# Reading a minibinder interface, mutation by mutation

The target is a DUF1640 domain-containing protein from Desulfarculaceae.

Target sequence: MTGEEEIKVALENLRGQLSRLDTVLKMSTSEQRRVNADLLAAIERQAGQVEAVDNRLDRLESRLAAYTGGLFTLWLLFQVVQALLR

Starting minibinder: SPPFKKAKAFKNSVMEAFREALRRVREAKERGDDDAENAAIEAAIKVYIKGVRGWLDMVEDIL

In silico complex, binder last:
């Protein structure tokens, strides 16, 4: 579950980043144009992190599918062995 | 997996909506309308933040 824990930490980090961006947006001032440009640059960096987390989710989904398939295979093997021992 | 596919589709729709909002920013900038450009930038930022929060909520429910 180390991979799942890493994803959960990344989600909390992304949420914290969003809260800070939202706070900056709400504090808009006479420097609005410069602040907005900085916000868009920061959002572009975060969008890259969002894509990275989405890729990690793809790998987690694949691992869960393999785990489920492995358990089903073992269950089938157990059924065959039981049938042969009868 | 349906929950993972649903979350991915939602993330893609958020990014598409953000790109559309940025298109409106570019259009206001090209016509030289500074007030419209600033309003469009704020709208784009709001679209992104709301959408990504929604995606985070979906993923947290899966995990």
């Amino acid at each position: 579950m180390t991979g799942e824990e890493e994803i959960k930490v990344a989600l909390e980090n992304l949420r914290g980043q969003l809260s800070r961006l939202d706070t900056v947006l709400k504090m808009s001032t006479s420097e609005q144009r410069r602040v907005n440009a900085d916000l868009l640059a920061a959002i572009e960096r975060q969008a890259g992190q969002v894509e990275a987390v989405d890729n990690r989710l793809d790998r987690l989904e694949s691992r869960l599918a393999a785990y489920t398939g492995g358990l089903f295979t073992l269950w089938l093997l157990f059924q065959v062995v039981q049938a042969l021992l009868r | 997996s349906p929950p993972f596919k649903k979350a991915k589709a939602f993330k893609n729709s958020v990014m598409e909506a953000f790109r559309e909002a940025l298109r409106r920013v570019r259009e206001a900038k090209e016509r030289g309308d500074d007030d419209a450009e600033n309003a469009a930038i704020e709208a784009a930022i709001k679209v992104y933040i709301k959408g990504v929060r929604g995606w985070l909520d979906m993923v947290e429910d899966i995990l």

All structures and outcomes here come from computation, and no affinity is measured.

## 1. F18Y+L56F

Predicted affinity after F18Y+L56F stands about level with that of the starting design, which remains the running best. The binder's Tyr18 keeps phenylalanine's contacts with target Leu40 and Ile43 and adds a hydrogen bond to Glu44. On the binder's second helix, Phe56 covers target Leu11, Leu14 and Arg15, as leucine does, and also reaches Leu18. Extra contacts need not add up to an improvement.

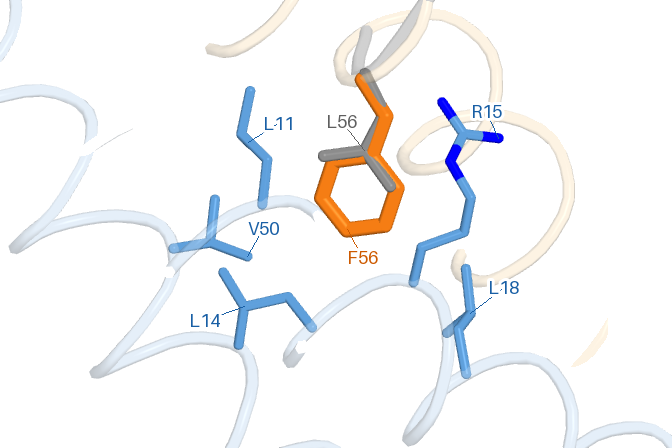
L56F beside target Leu11, Leu14, Arg15 and Leu18, with the old side chain gray, the new one orange and target residues blue. Only one of the repeated predictions is pictured each time, with dashes for its possible hydrogen bonds; the description keeps to bonds found in a majority of the models.

## 2. F4M+D57E

F4M+D57E likely disfavors complex formation, and we set it aside. The binder's Phe4 lies against target Leu57, Glu61 and Leu64, whereas methionine misses Leu64. The binder's Glu57 keeps aspartate's charge but loses its salt bridge to target Arg15. Either loss could be responsible.

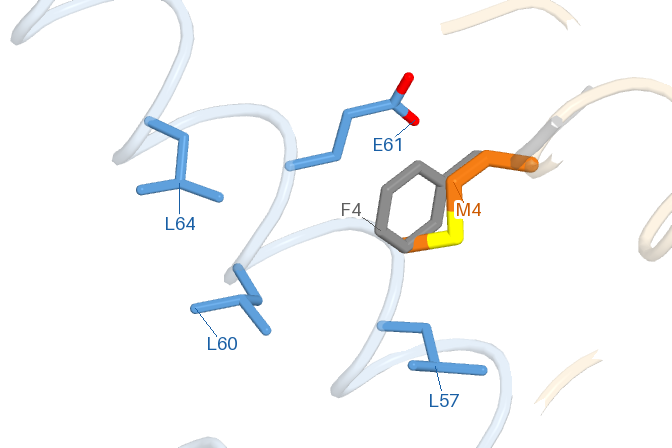
F4M with target Leu57, Leu60, Glu61 and Leu64.

## 3. V52Q

Modelled binding after V52Q is about the same, so valine stays. Glutamine preserves the contact with target Leu18 and extends to Val50, while the binder's first helix gives up a few contacts, including that of Phe4 with target Leu64. This site seems to tolerate a longer, polar side chain.

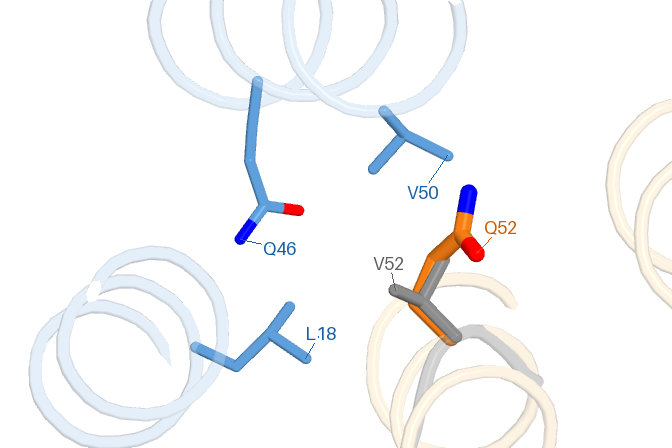
V52Q with target Leu18, Gln46 and Val50.

## 4. E42R+I45S

The predicted interface after E42R+I45S is more stable, and this mutant becomes the running best. The binder's Glu42 hydrogen-bonds to target Gln32; arginine instead rests against target Leu25 and bonds to its backbone, a natural role for a long hydrogen-bond donor. The binder's Ser45 keeps only Leu25 of the target residues that isoleucine touches, losing Leu39 and Ile43. Elsewhere, binder Asp34 gains a salt bridge to target Arg33. Because the mutations arrive together, we cannot divide the credit.

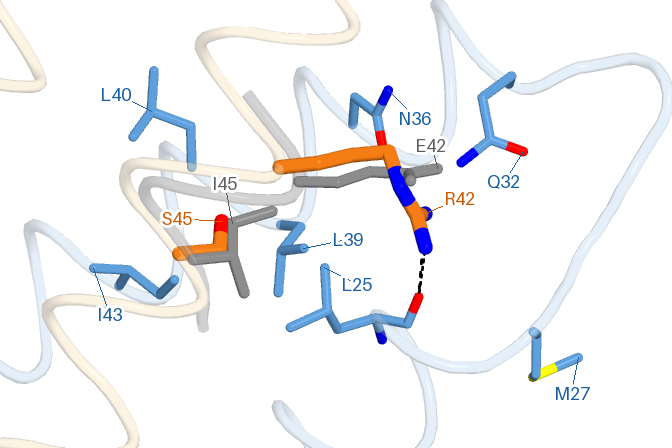
E42R+I45S with target Leu25, Gln32, Asn36, Leu39 and Ile43.

## 5. L56Q

The L56Q mutant, modelled with the target, is seemingly a weaker binder and is dropped. Glutamine hydrogen-bonds to the backbone of target Leu11 but loses leucine's packing against Leu14 and Arg15. Since phenylalanine is tolerated here in mutant 1, the site probably needs a sizeable nonpolar group.

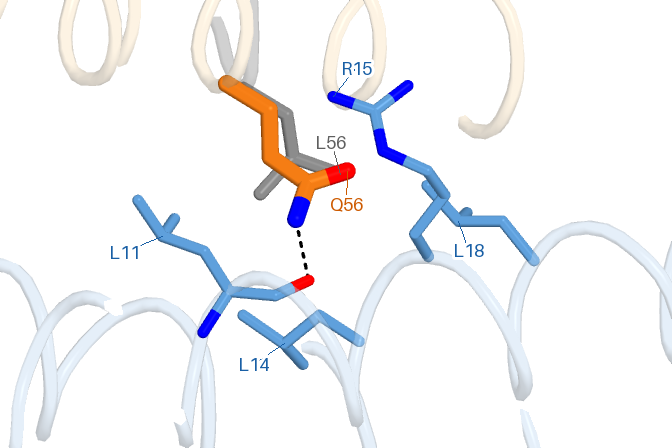
L56Q with target Leu11, Leu14, Arg15 and Leu18.

## 6. D34E+N38Q

If we introduce D34E+N38Q, we see little change in predicted binding, and the running best stands. Each side chain grows by one methylene and keeps its chemistry. The binder's Glu34 still pairs with target Arg33, and its Gln38 still touches that arginine and hydrogen-bonds to target Asn36.

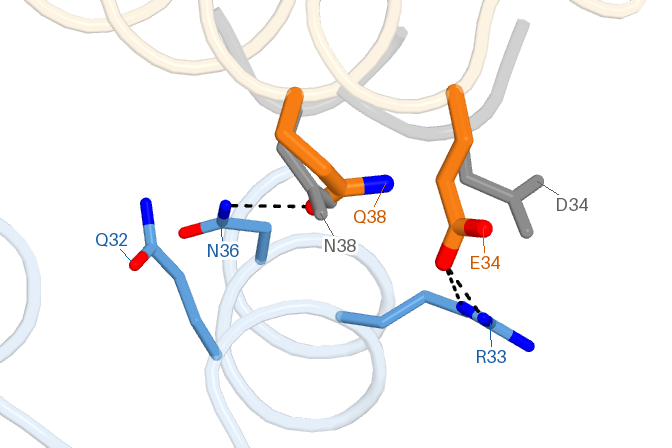
D34E+N38Q with target Gln32, Arg33 and Asn36.

## 7. D35V

Computed affinity after D35V is roughly level with that of the running best, so the mutation is not kept. Neither aspartate nor valine makes a lasting contact with the target from this position, which fits the lack of effect.

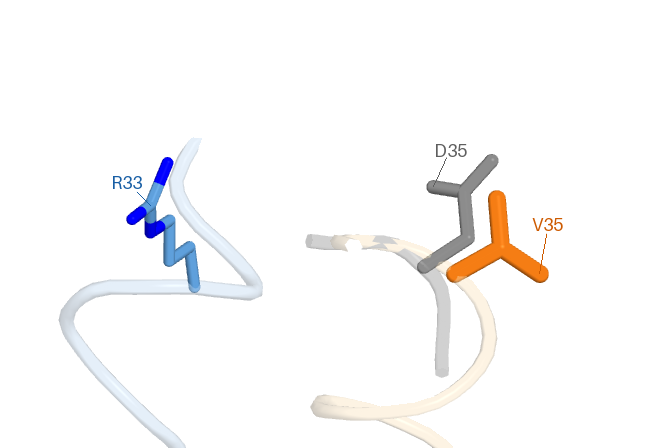
D35V with target Arg33.

## 8. F4H+R42H

F4H+R42H is expected to disfavor complex formation and is discarded. The binder's His4 gains a hydrogen bond to target Asp58 but, like methionine earlier, fails to reach Leu64. Its His42 retains arginine's contacts with target Leu25, while the salt bridge from binder Asp34 to target Arg33 disappears. The cost cannot be assigned to either histidine alone.

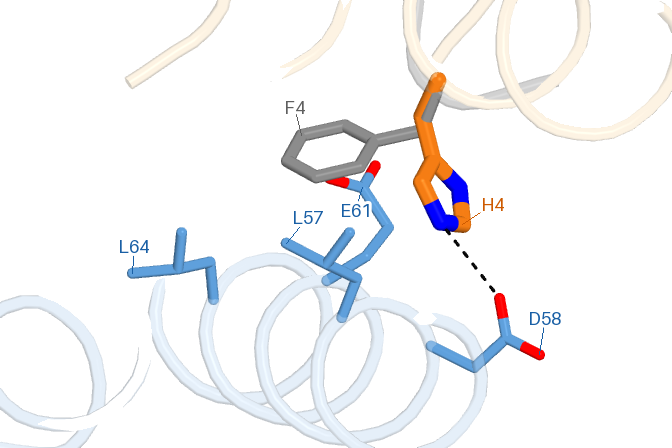
F4H with target Leu57, Asp58, Glu61 and Leu64.

## 9. D34P

Predicted binding after D34P is much stronger, making this the new running best. Proline gives up the salt bridge to target Arg33 and forms no persistent contact of its own. Elsewhere, binder Arg42 picks up target Ser30, and binder Leu63 picks up target Glu4. Replacing aspartate may let the binder settle differently against the target, but these small changes do not explain so large a gain.

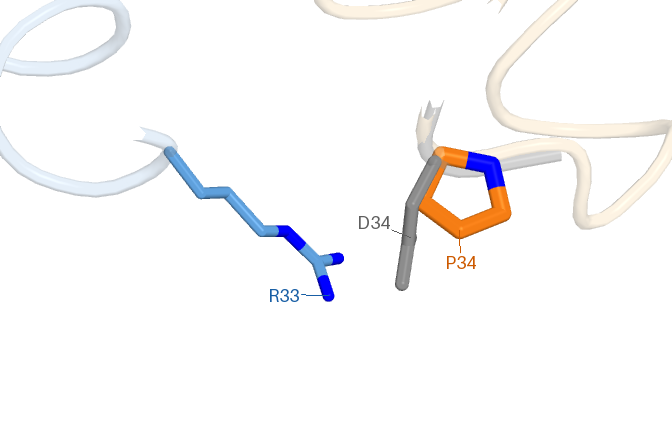
D34P with target Arg33.

## 10. R53F

The interface after R53F is plausibly more stable in the model, and we carry the mutation forward. The binder's Arg53 forms a salt bridge with target Asp22; phenylalanine instead lies across target Leu18, Ser19 and Asp22. An exposed ion pair competes with water and often contributes little, so covering this stretch of helix with a ring may be worth more. Binder Arg42 also gains a hydrogen bond to target Asn36.

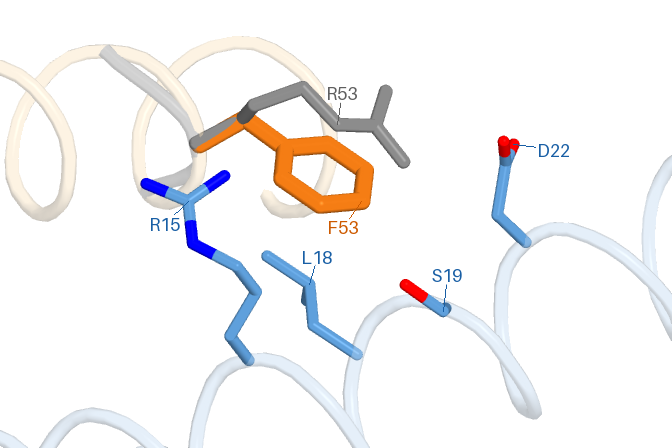
R53F with target Arg15, Leu18, Ser19 and Asp22.

## 11. Y48M+V52F

Modelled in complex, the Y48M+V52F mutant appears to be a far weaker binder, and we leave it behind. The binder's Tyr48 touches target Leu18, Ile43, Gln46 and Ala47, hydrogen-bonding to Gln46 and the Ala47 backbone. Methionine keeps only Ile43. The binder's Phe52 spreads onto target Gln46, Ala47 and Val50 but cannot supply those hydrogen bonds. Losing the tyrosine is a plausible cause, though the bulkier residue 52 may contribute.

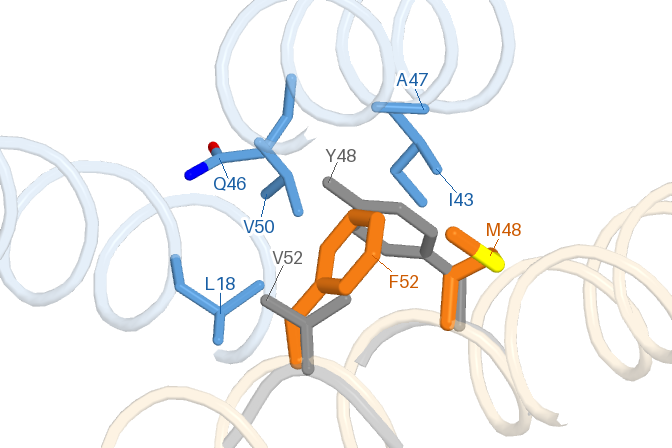
Y48M+V52F with target Leu18, Ile43, Gln46, Ala47 and Val50.

## 12. L22T

With L22T we see essentially steady predicted binding, and leucine is retained. The shorter threonine only grazes target Leu40, which leucine packs against, while binder Phe18 gains a contact with target Glu44. The leucine contact seems dispensable.

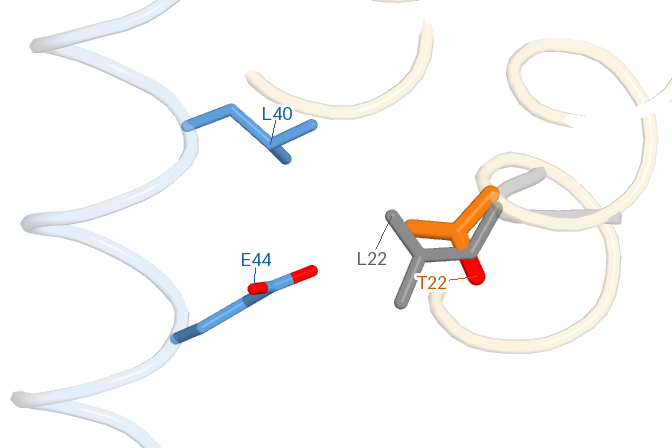
L22T with target Leu40 and Glu44.

## 13. V25F

Predicted affinity after V25F falls far below that of the running best, so valine stays. Phenylalanine makes firm contact with target Leu40, which valine hardly reaches. Farther away, however, binder Arg42 loses its hydrogen bonds to Ser28 and its contact with Thr29, both in a target loop. The ring may shift how the binder sits, trading a local gain for a distant loss.

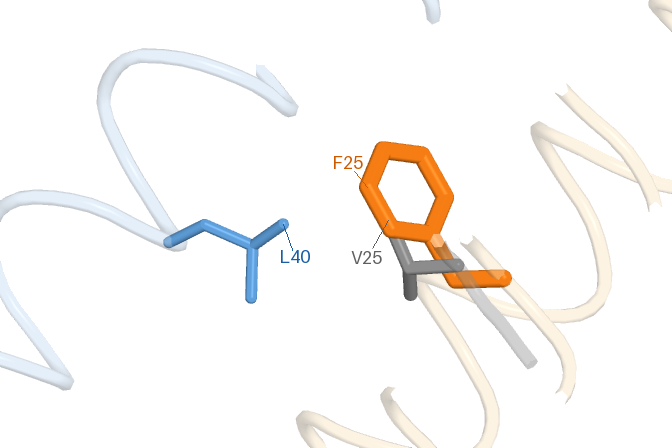
V25F with target Leu40.

## 14. K8I+R42T

K8I+R42T likely disfavors complex formation strongly and is not adopted. The binder's Ile8 still touches target Asp54 and Asp58 but cannot form lysine's salt bridges with them. In the running best, binder Arg42 lies along target Leu25, Thr29, Ser30 and Asn36, with hydrogen bonds to Leu25, Ser28 and Asn36. The short threonine loses nearly all of this. Two polar networks go at once, and either may matter.

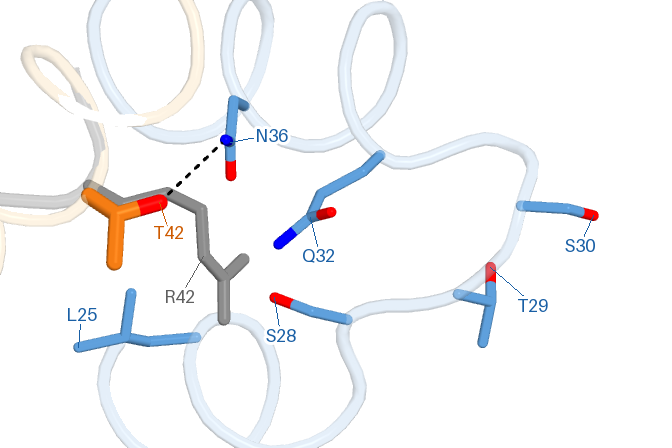
R42T with target Leu25, Ser28, Thr29, Ser30, Gln32 and Asn36.

## 15. N38I+R42Y

Computed binding after N38I+R42Y is much weaker, and the running best is unchanged. The binder's Ile38 touches target Gln32 in place of Arg33 and cannot make asparagine's hydrogen bond to Asn36. Its Tyr42 keeps only the packing against target Leu25. Neither position now hydrogen-bonds to the target, which may account for the decline.

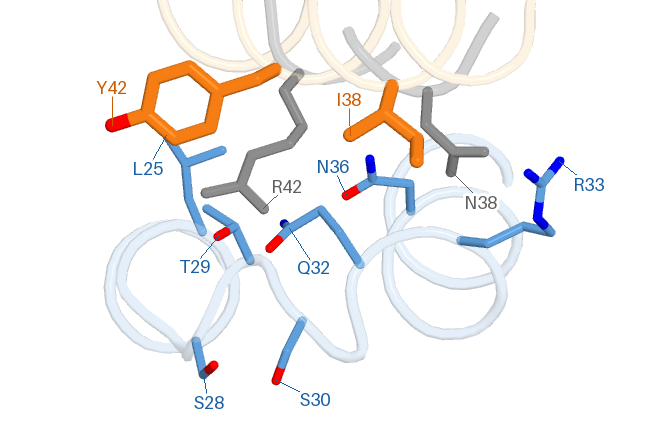
N38I+R42Y with target Leu25, Ser28, Thr29, Ser30, Arg33 and Asn36.

## 16. L63S

The modelled interface after L63S is far less stable, so we keep leucine. This final binder residue rests on target Glu4 and Lys8, whose side chains offer nonpolar stems beneath their charges. Serine makes no lasting contact, and distant binder Arg42 also lets go of target Ser28 and Thr29. The leucine may anchor one end of the complex.

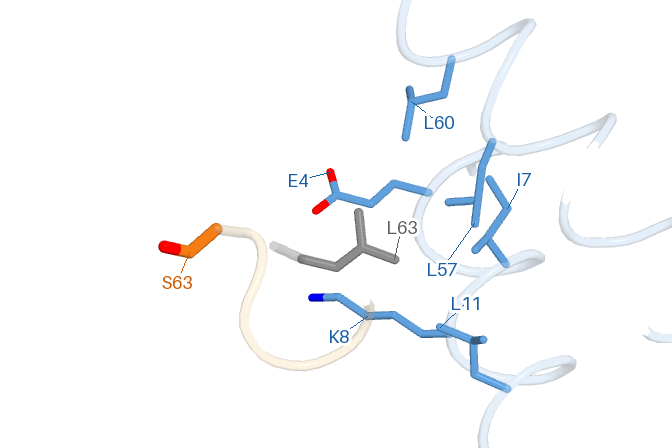
L63S with target Glu4, Ile7, Lys8 and Leu11.

## 17. P34K

The P34K mutant is seemingly no different as a binder in the model, and proline stays. Lysine lies against target Arg33, which proline only brushes, while binder Arg42 loses some contact with the target loop. Since lysine does about as well, the gain in mutant 9 probably owes more to removing aspartate than to proline's rigidity.

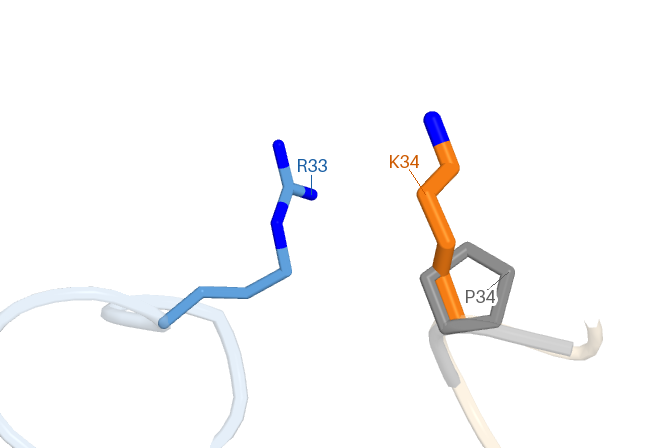
P34K with target Arg33.

## 18. K46T+E60M

If we introduce K46T+E60M, we see much looser predicted binding, and the pair is dropped. The binder's Thr46 scarcely reaches target Leu25, against which lysine packs. Its Met60 exchanges glutamate's salt bridge to target Arg15 for contacts with Leu11 and Glu12. Binder Arg42 again loses target Ser28 and Thr29. The two mutations' shares of the cost remain unresolved.

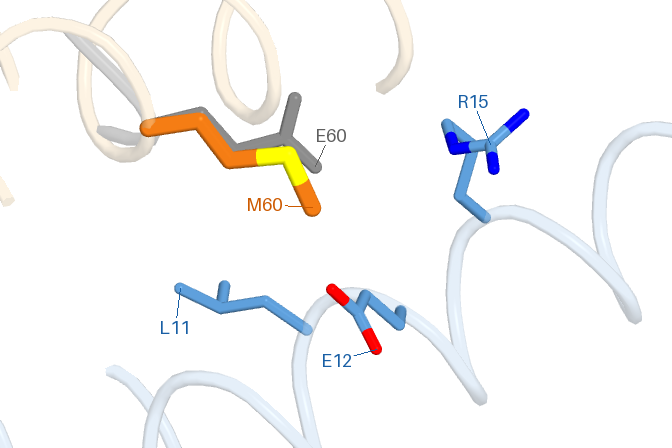
E60M with target Leu11, Glu12 and Arg15.

## 19. R42Y

Expected affinity after R42Y stands below that of the running best, so arginine remains. Tyrosine covers target Leu25, Ser28, Thr29, Ser30 and Asn36 but makes none of arginine's hydrogen bonds, suggesting that packing alone is not enough here. The decline is smaller than in mutant 15, which implies that N38I adds a cost of its own there.

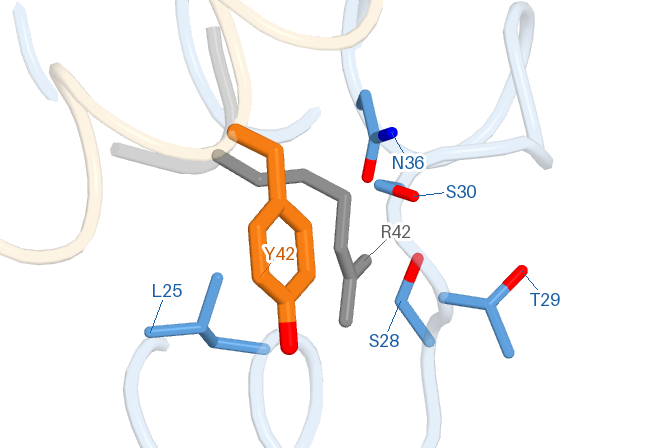
R42Y with target Leu25, Ser28, Thr29, Ser30 and Asn36.

## What the predictions favor

The best design overall is mutant 10, which carries D34P+E42R+I45S+R53F. Its interface is modelled with confidence, and its predicted binding is far stronger than that of the starting design.

Final minibinder: SPPFKKAKAFKNSVMEAFREALRRVREAKERGDPDAENAAIRAASKVYIKGVFGWLDMVEDIL

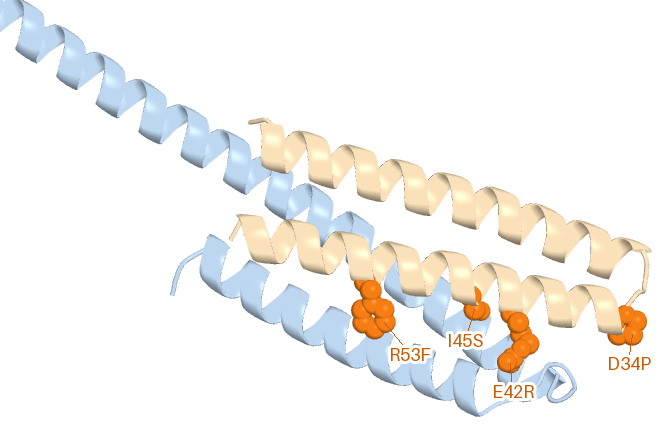
The final complex, with the target pale blue, the binder pale orange and side chains that differ from the start as orange spheres.

Along the target's helices, the predictions favor substantial nonpolar side chains on the binder: Leu56 against target Leu11 and Leu14, Phe53 over target Leu18, and Leu63 against target Glu4 and Lys8. Binder Tyr48, which both packs and hydrogen-bonds at target Gln46 and Ala47, also looks worth keeping, as does Phe4, although both are only changed alongside other residues. Binder Trp55 and Ile49 make broad contacts but are untested.

At the target loop around Ser28, the predictions favor a long hydrogen-bond donor, binder Arg42, with Asn38 nearby bonding to target Asn36. Ser45 arrives with that arginine, so its own value is unknown. Paired mutants also argue tentatively for keeping the salt bridges from binder Lys8 to target Asp54 and Asp58, and from binder Asp57 and Glu60 to target Arg15. Yet the salt bridges at binder positions 34 and 53 are both given up with predicted gains.

The changes to avoid in the binder are an acid at 34, a bulky ring at 25, a polar residue such as glutamine at 56 or serine at 63, and replacement of Arg42. Positions 22, 35 and 52 each accept a single substitution with little predicted effect.